# Reading a nanobody interface, one swap at a time

The target, a cyclase from Pontibacter: MGYLLIRHEVNDFDHWKTAYNEHKGAREKAGLRDLYLLQNKYNHNEVVILFETENDHRAQDFIESEDLKKAMERAGVVGMPEIRMLEGESAHV

The starting binder, a nanobody (VHH): QVQLQESGGGLVQPGGSLRLSCAASGFTFSDYFMYWVRQAPEKGLEWVSTILPRGNVTYYADSVKGRFTVSRDNAKNTLYLQMNSLKPEDAAQYYCAKNPGGTLNLDALYRGQGTQVTVSS

Computed backbone of the complex, before any changes:
């Protein structure tokens, strides 16, 4: 089972959240399913998103796309996002 | 055995240019996020640039954005840094580095021996 973790800081969470919601179609087209959208309790402008991925190549195409880079810029993402392509299994017995 | 070997450093005037290269071996180069980091005397490591595995997306520290360009040639297992408009504050030991996860944890990076860049009038 594949996963994609993205963590980044944003200028303004409410603005970012609107842009994130508007970009949902691109994530669906890339085979990403939103699992969690999280904020750092002590810095609400630090956002962590975990996705389930259908396909590693489509997820890689997504993270290396100009569309995503432009979407992050429009959303007010600051600096370099942390991006991790992950695989794993459930930690529940 | 993983090896990263940087080259192309040297002495340059302010405003000058250098092109650094990094030859990689011992791992599947095209699978890895690659990094340039630098260290000036008596200072900690500073992140300079990141390039994603396919080379389509790059990131830069604010201090070098617009002046430096990172690139990779996955067929040659080589990472490059084109440095233009060099400033005295760019003088440092430059390291090519790899990390499997795309994280900016400088302590987790595997780096080469580095190449020295000196900028002096």
């Amino acid at each position: 089972m594949g996963y994609l973790l993205i963590r980044h800081e944003v200028n303004d969470f409410d603005h970012w959240k609107t842009a994130y919601n508007e970009h949902k179609g691109a994530r669906e087209k890339a085979g990403l399913r939103d699992l969690y959208l999280l904020q750092n309790k002590y810095n609400h402008n630090e956002v962590v998103i975990l996705f389930e991925t259908e396909n590693d190549h489509r997820a890689q195409d997504f993270i290396e796309s100009e569309d995503l880079k432009k979407a992050m810029e429009r959303a007010g993402v600051v600096g370099m996002p942390e991006i991790r392509m992950l695989e794993g299994e459930s930690a529940h017995v | 055995q993983v090896q990263l070997q940087e080259s192309g450093g040297g002495l340059v005037q302010p405003g000058g240019s250098l092109r650094l290269s990094c030859a990689a071996s011992g791992f599947t180069f095209s699978d890895y996020f690659m990094y340039w980091v630098r260290q000036a005397p008596e200072k900690g490591l500073e992140w300079v640039s990141t390039i994603l595995p396919r080379g389509n997306v790059t990131y830069y520290a604010d201090s070098v954005k617009g002046r430096f360009t990172v690139s990779r040639d996955n067929a040659k297992n080589t990472l490059y840094l084109q440095m233009n408009s060099l400033k005295p504050e760019d003088a440092a030991q430059y390291y090519c580095a790899k990390n499997p996860g795309g994280t900016l944890n400088l302590d987790a990076l595997y780096r080469g021996q580095g190449t020295q860049v000196t900028v002096s009038s």

The site on the target has a helical part (His57, Gln60, Asp61, Ile63, Glu64, Met72), a loop (Gly79, Met80, Pro81) and a set of strand residues (Arg7, Glu82, Ile83, Arg84, Met85). Numbering runs sequentially along each chain, with no antibody scheme.

All structures and outcomes here are computed, not measured. Each round tests one swap in the binder against the incumbent, the best design so far. That is initially the starting nanobody, which cannot be placed on the target with confidence.

## Round 1: Leu52Asn

Does Leu52Asn, in the binding loop CDR2, give the target a stronger partner?

Result: No, a weaker one is predicted. A hydrophobic side chain becomes a polar amide of similar size. Losing a greasy surface may be the cost, but neither version has a reliable pose to show it.

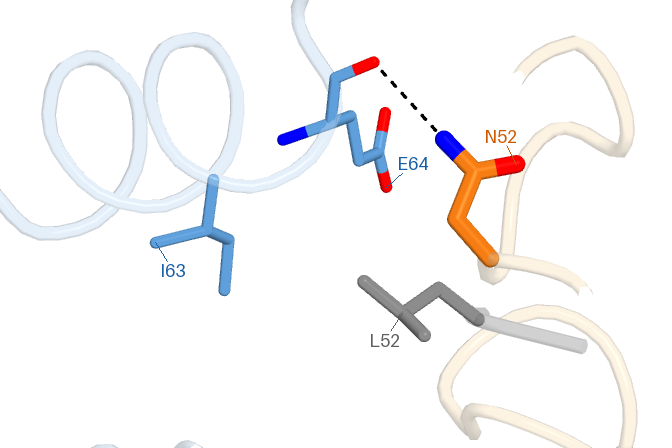
Leu52Asn, with the old side chain in gray, the new one in orange, and target Ile63 and Glu64 in blue. Dashes in these pictures mark polar contacts in a single prediction; the description keeps to bonds found in a majority of the models.

## Round 2: Tyr59Phe

How does Tyr59Phe, in CDR2, alter the way the binder recognises the target?

Result: Predicted recognition worsens. The ring stays and only the hydroxyl goes, which suggests the hydroxyl matters. With both poses uncertain, no partner can be assigned to it.

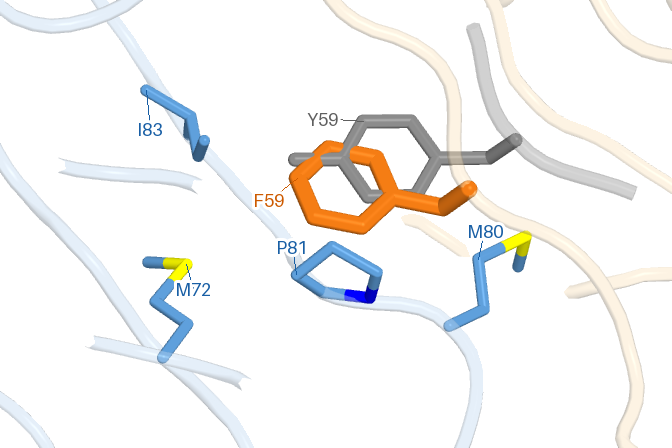
Tyr59Phe with target Met72, Met80, Pro81 and Ile83.

## Round 3: Asn56Gly

Is Asn56Gly, in CDR2, a help, a hindrance or neither?

Result: Neither, really, as modelled. Removing the amide side chain frees the backbone at no apparent cost, though the binder's placement remains unresolved. Asn56 stays.

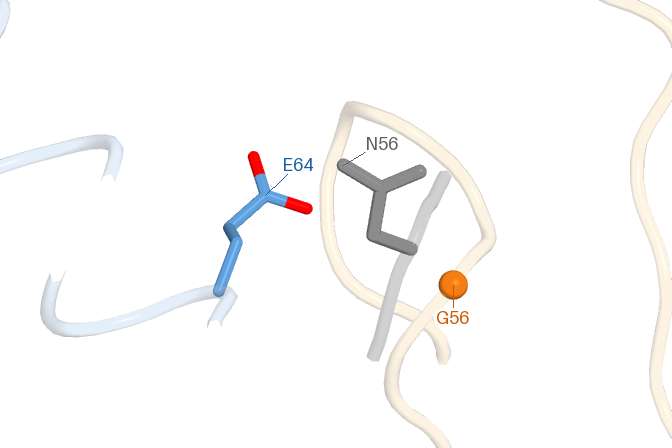
Asn56Gly with target Glu64.

## Round 4: Thr50Ser

Does Thr50Ser, in CDR2, make the association less stable?

Result: Yes, it is predicted to be less stable. Serine keeps the hydroxyl but drops a methyl group, which might support packing or local shape. There are no trustworthy contacts to decide between these.

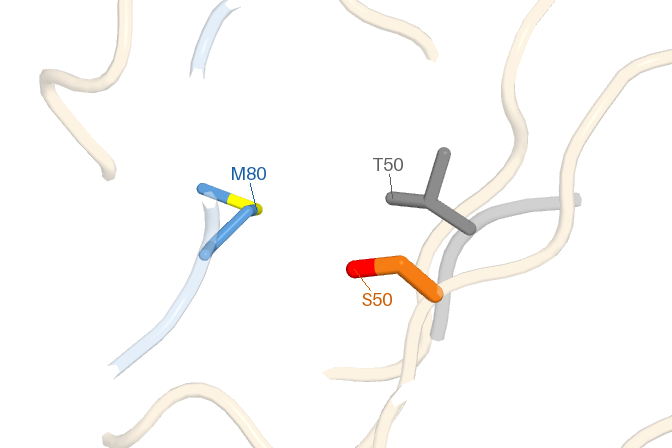
Thr50Ser with target Met80.

## Round 5: Tyr59Lys

Would Tyr59Lys make a stronger partner than the incumbent?

Result: No, the prediction is a weaker one. A flexible, positively charged chain replaces the CDR2 ring. Neither design settles convincingly on the target, so the cause is open.

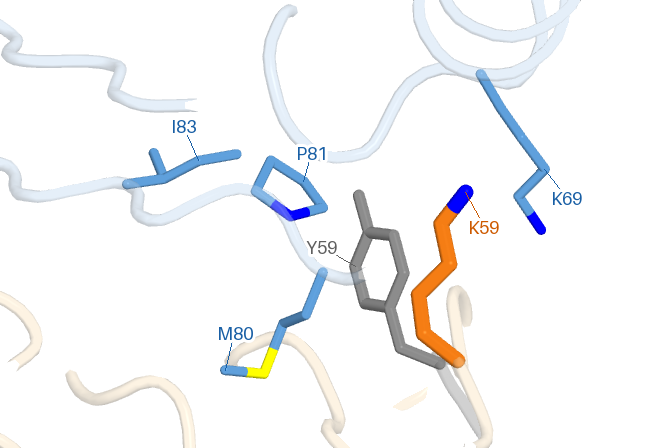
Tyr59Lys with target Lys69, Met80, Pro81 and Ile83.

## Round 6: Tyr59Asp

What does Tyr59Asp do to recognition?

Result: Computed recognition worsens, again without a dependable pose. Both charges have now fallen short here, so the loss of tyrosine probably matters more than the sign of the charge.

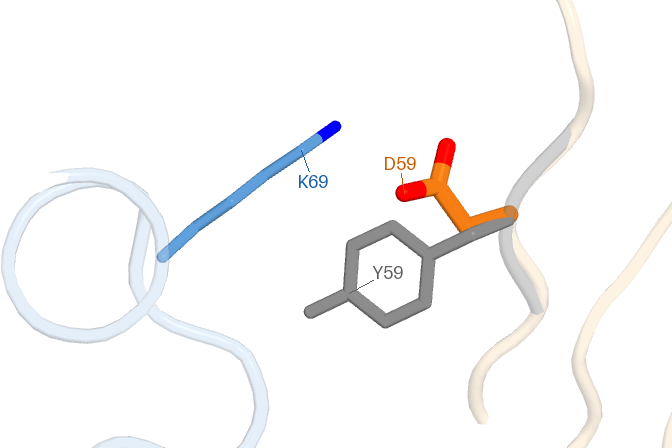
Tyr59Asp with target Lys69, the old binder laid onto the new pose.

## Round 7: Gly102Leu

What is the verdict on Gly102Leu, in CDR3: help, hindrance or neither?

Result: A predicted help, and the new incumbent. Where the glycine version had no clear placement, Leu102 now rests against target Met80, Pro81 and Ile83, and forms a backbone-to-backbone hydrogen bond with Ile83. Leucine plausibly covers this hydrophobic patch while making the loop less floppy.

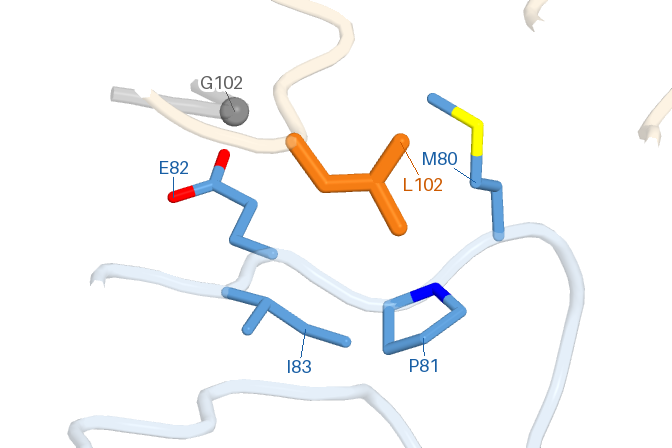
Gly102Leu with target Met80, Pro81, Glu82 and Ile83.

## Round 8: Tyr59Leu

With Leu102 in place, does Tyr59Leu destabilise the association?

Result: Yes, the modelled association is far less stable. The incumbent's Tyr59 lies against target Met80 and Pro81, and with leucine the binder loses its well-defined pose. Given that phenylalanine, lysine and aspartate also fare worse, the position seems to need ring and hydroxyl together.

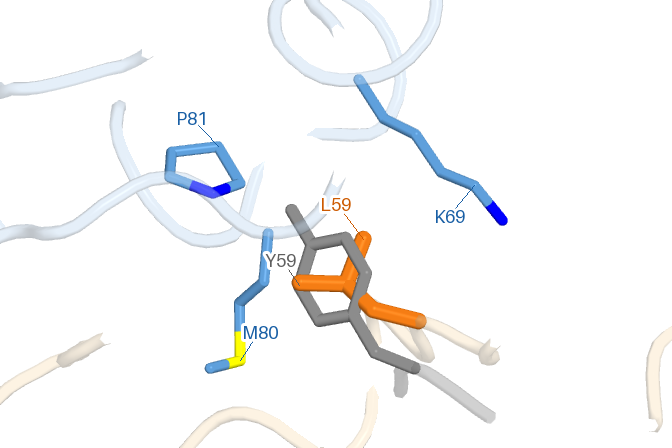
Tyr59Leu with target Lys69, Met80 and Pro81.

## Round 9: Gly101Asp

Does Gly101Asp, in CDR3, offer the target a stronger partner?

Result: Yes, a stronger one is predicted, and the swap carries forward. Both glycine and aspartate only graze target Arg84. A negative charge near that arginine may be favorable, but the contacts alone do not explain the gain.

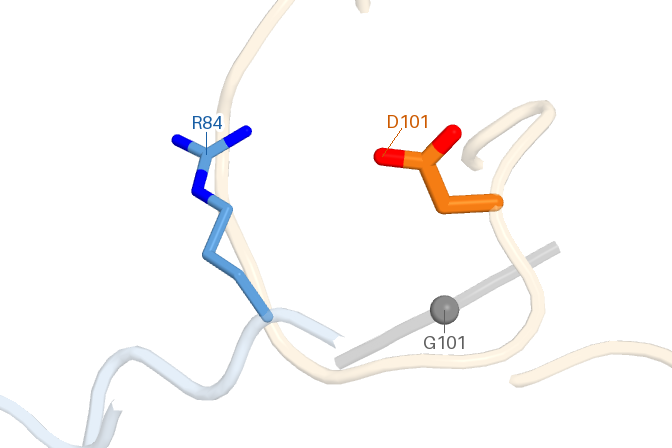
Gly101Asp with target Arg84, the old binder laid onto the new pose.

## Round 10: Leu102Thr

How does Leu102Thr, in CDR3, change recognition?

Result: Recognition is predicted to worsen. In this comparison neither residue keeps a consistent contact with the target, so the structures give no direct explanation. Round 7 suggests that smaller, more polar threonine may suit the hydrophobic patch less well.

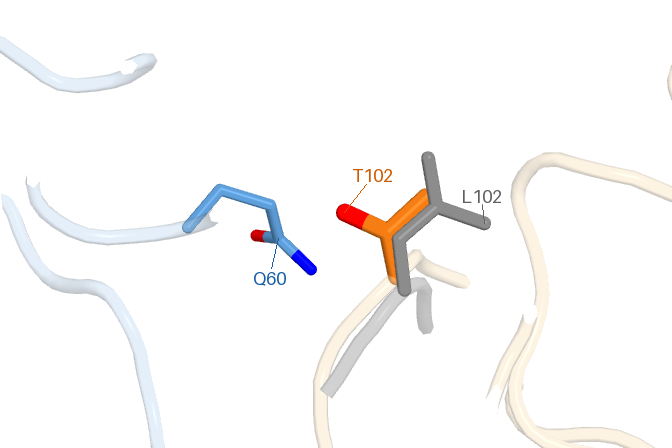
Leu102Thr with target Gln60.

## Round 11: Asn105Ser

Does Asn105Ser, in CDR3, help, hinder or do neither?

Result: Neither, by the prediction. Asn105 only brushes target Glu82, whereas serine sits against it, and binder Thr103 gains packing with target Arg84. The closer contact brings no clear benefit, and the incumbent stands.

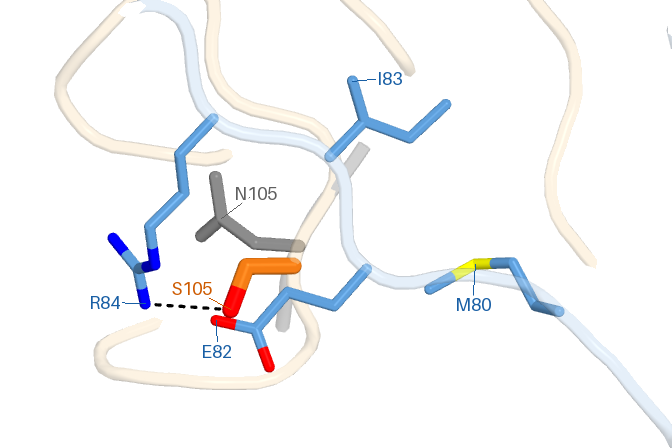
Asn105Ser with target Met80, Glu82, Ile83 and Arg84.

## Round 12: Thr103Phe

Is the association less stable with Thr103Phe in CDR3?

Result: Yes, computed stability drops. Thr103 hardly reaches target Arg84, while phenylalanine presses against both Glu82 and Arg84. Binder Asn56 also gains a hydrogen bond to the target's Glu64 backbone. Perhaps the ring screens charged groups from water without offering them a polar partner.

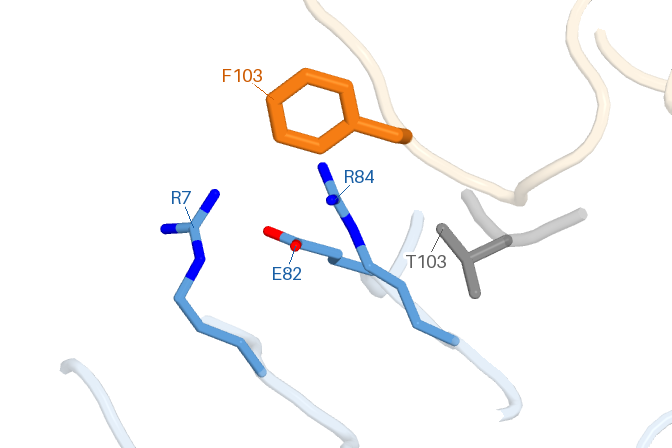
Thr103Phe with target Arg7, Glu82 and Arg84, the old binder laid onto the new pose.

## Round 13: Asn56Ser

Does the target get a stronger partner from Asn56Ser, in CDR2?

Result: No, an equivalent one is expected. Asparagine's glancing contact with target Glu66 gives way to a hydrogen bond from serine to the Glu64 backbone, while binder Tyr59 loses its packing against target Lys69. These may cancel out, though glycine's neutral showing also suggests a tolerant position. Asn56 stays.

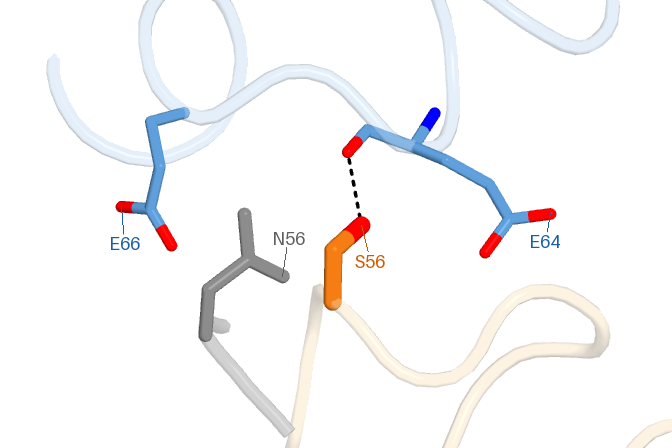
Asn56Ser with target Glu64 and Glu66.

## Round 14: Phe33Tyr

How does recognition respond to Phe33Tyr, in CDR1?

Result: Predicted recognition improves, and Tyr33 joins the incumbent. Phenylalanine just skims target Ile63, whereas tyrosine hydrogen-bonds to target Gln60. The added hydroxyl likely helps by giving that amide a partner while preserving the ring.

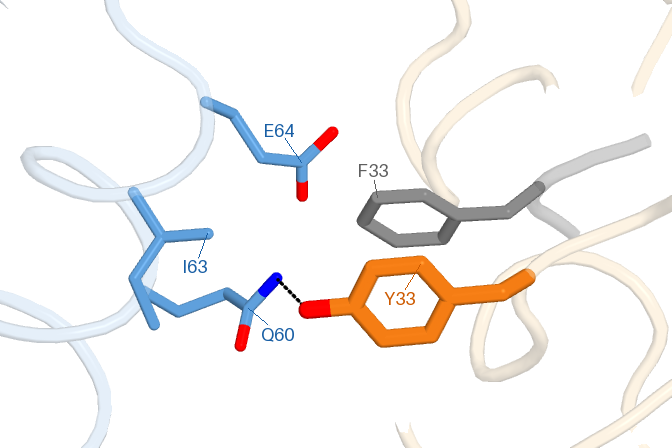
Phe33Tyr with target Gln60, Ile63 and Glu64.

## Round 15: Arg54Gly

Where does Arg54Gly, in CDR2, land: help, hindrance or neither?

Result: A large predicted hindrance. Arg54 lies along target Asp61 and Glu64 and forms salt bridges with both. Glycine retains only the hydrogen bond from its backbone to Glu64.

Contacts shift elsewhere too. Binder Asp101 loses packing with target Arg84, and Leu102 with target Met80 and Pro81. Binder Tyr35 and Thr103 pick up target Met80 and Arg84 respectively, and Leu104 pairs its backbone with that of target Ile83. These gains apparently cannot replace the lost charge pairing and packing.

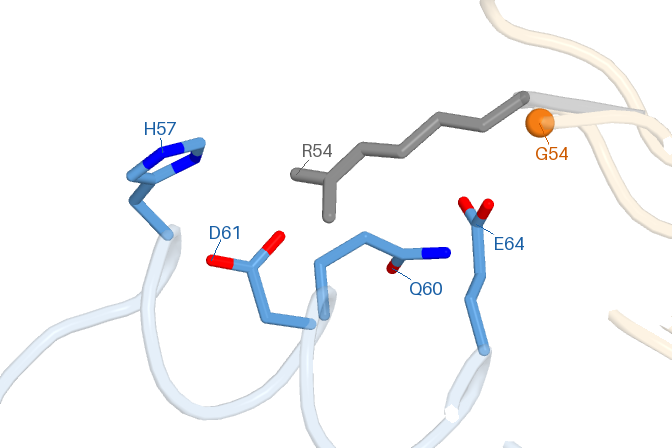
Arg54Gly with target His57, Gln60, Asp61 and Glu64.

## Round 16: Leu52Phe

Does Leu52Phe, in CDR2, loosen the association?

Result: No, it is predicted to become more stable, and the swap is kept. Leucine contacts target Ile63 and Glu64, and phenylalanine holds both while reaching Ile83. Binder Tyr59 also gains target Gly79, although Tyr33 loses its bond to target Gln60 and Pro53 its packing with target Glu64. A larger hydrophobic group spanning helix and strand seems worth the trade, which also fits asparagine's poorer showing.

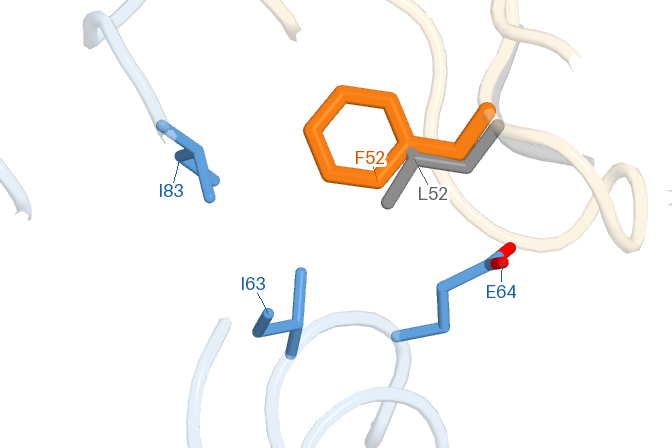
Leu52Phe with target Ile63, Glu64 and Ile83.

## What this target wants

The best design of the series carries Phe33Tyr, Leu52Phe, Gly101Asp and Gly102Leu. It ranks far above the start and has a confidently predicted interface.

Its sequence: QVQLQESGGGLVQPGGSLRLSCAASGFTFSDYYMYWVRQAPEKGLEWVSTIFPRGNVTYYADSVKGRFTVSRDNAKNTLYLQMNSLKPEDAAQYYCAKNPDLTLNLDALYRGQGTQVTVSS

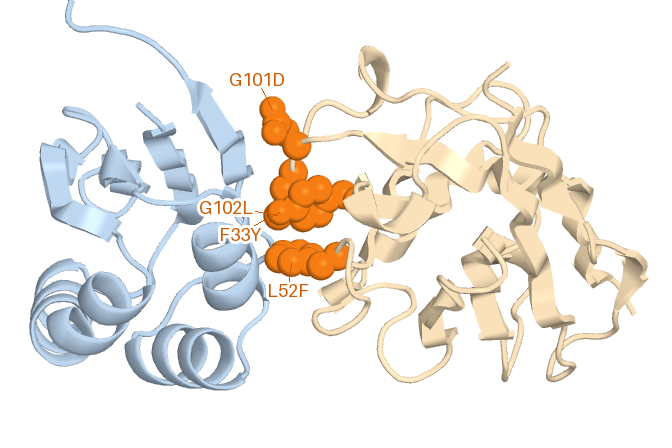
The whole final complex, with the target in pale blue, the binder in pale orange and side chains that differ from the start as orange spheres.

The predictions favor hydrophobic cover for target Met80, Pro81 and Ile83. Binder Leu102 touches all three and bonds to the strand's backbone, while Trp47, Thr50, Tyr59 and Leu104 gather around Met80. Aromatic side chains do best at binder positions 52 and 59: phenylalanine to bridge target Ile63 and Ile83, and tyrosine to lie along the target loop.

Around that core, they favor complementary charges. Binder Arg54 keeps a salt bridge to target Asp61 in the final model, and binder Asp101 sits against target Arg84. Tyrosine is preferred at binder position 33, although its hydrogen bond does not persist, and positions 56 and 105 tolerate the small residues tried.

They disfavor removing the binder's Arg54 side chain, replacing Tyr59, trimming Thr50, putting small polar residues at 52 or 102, and placing a bulky ring at 103, even though that ring adds contacts.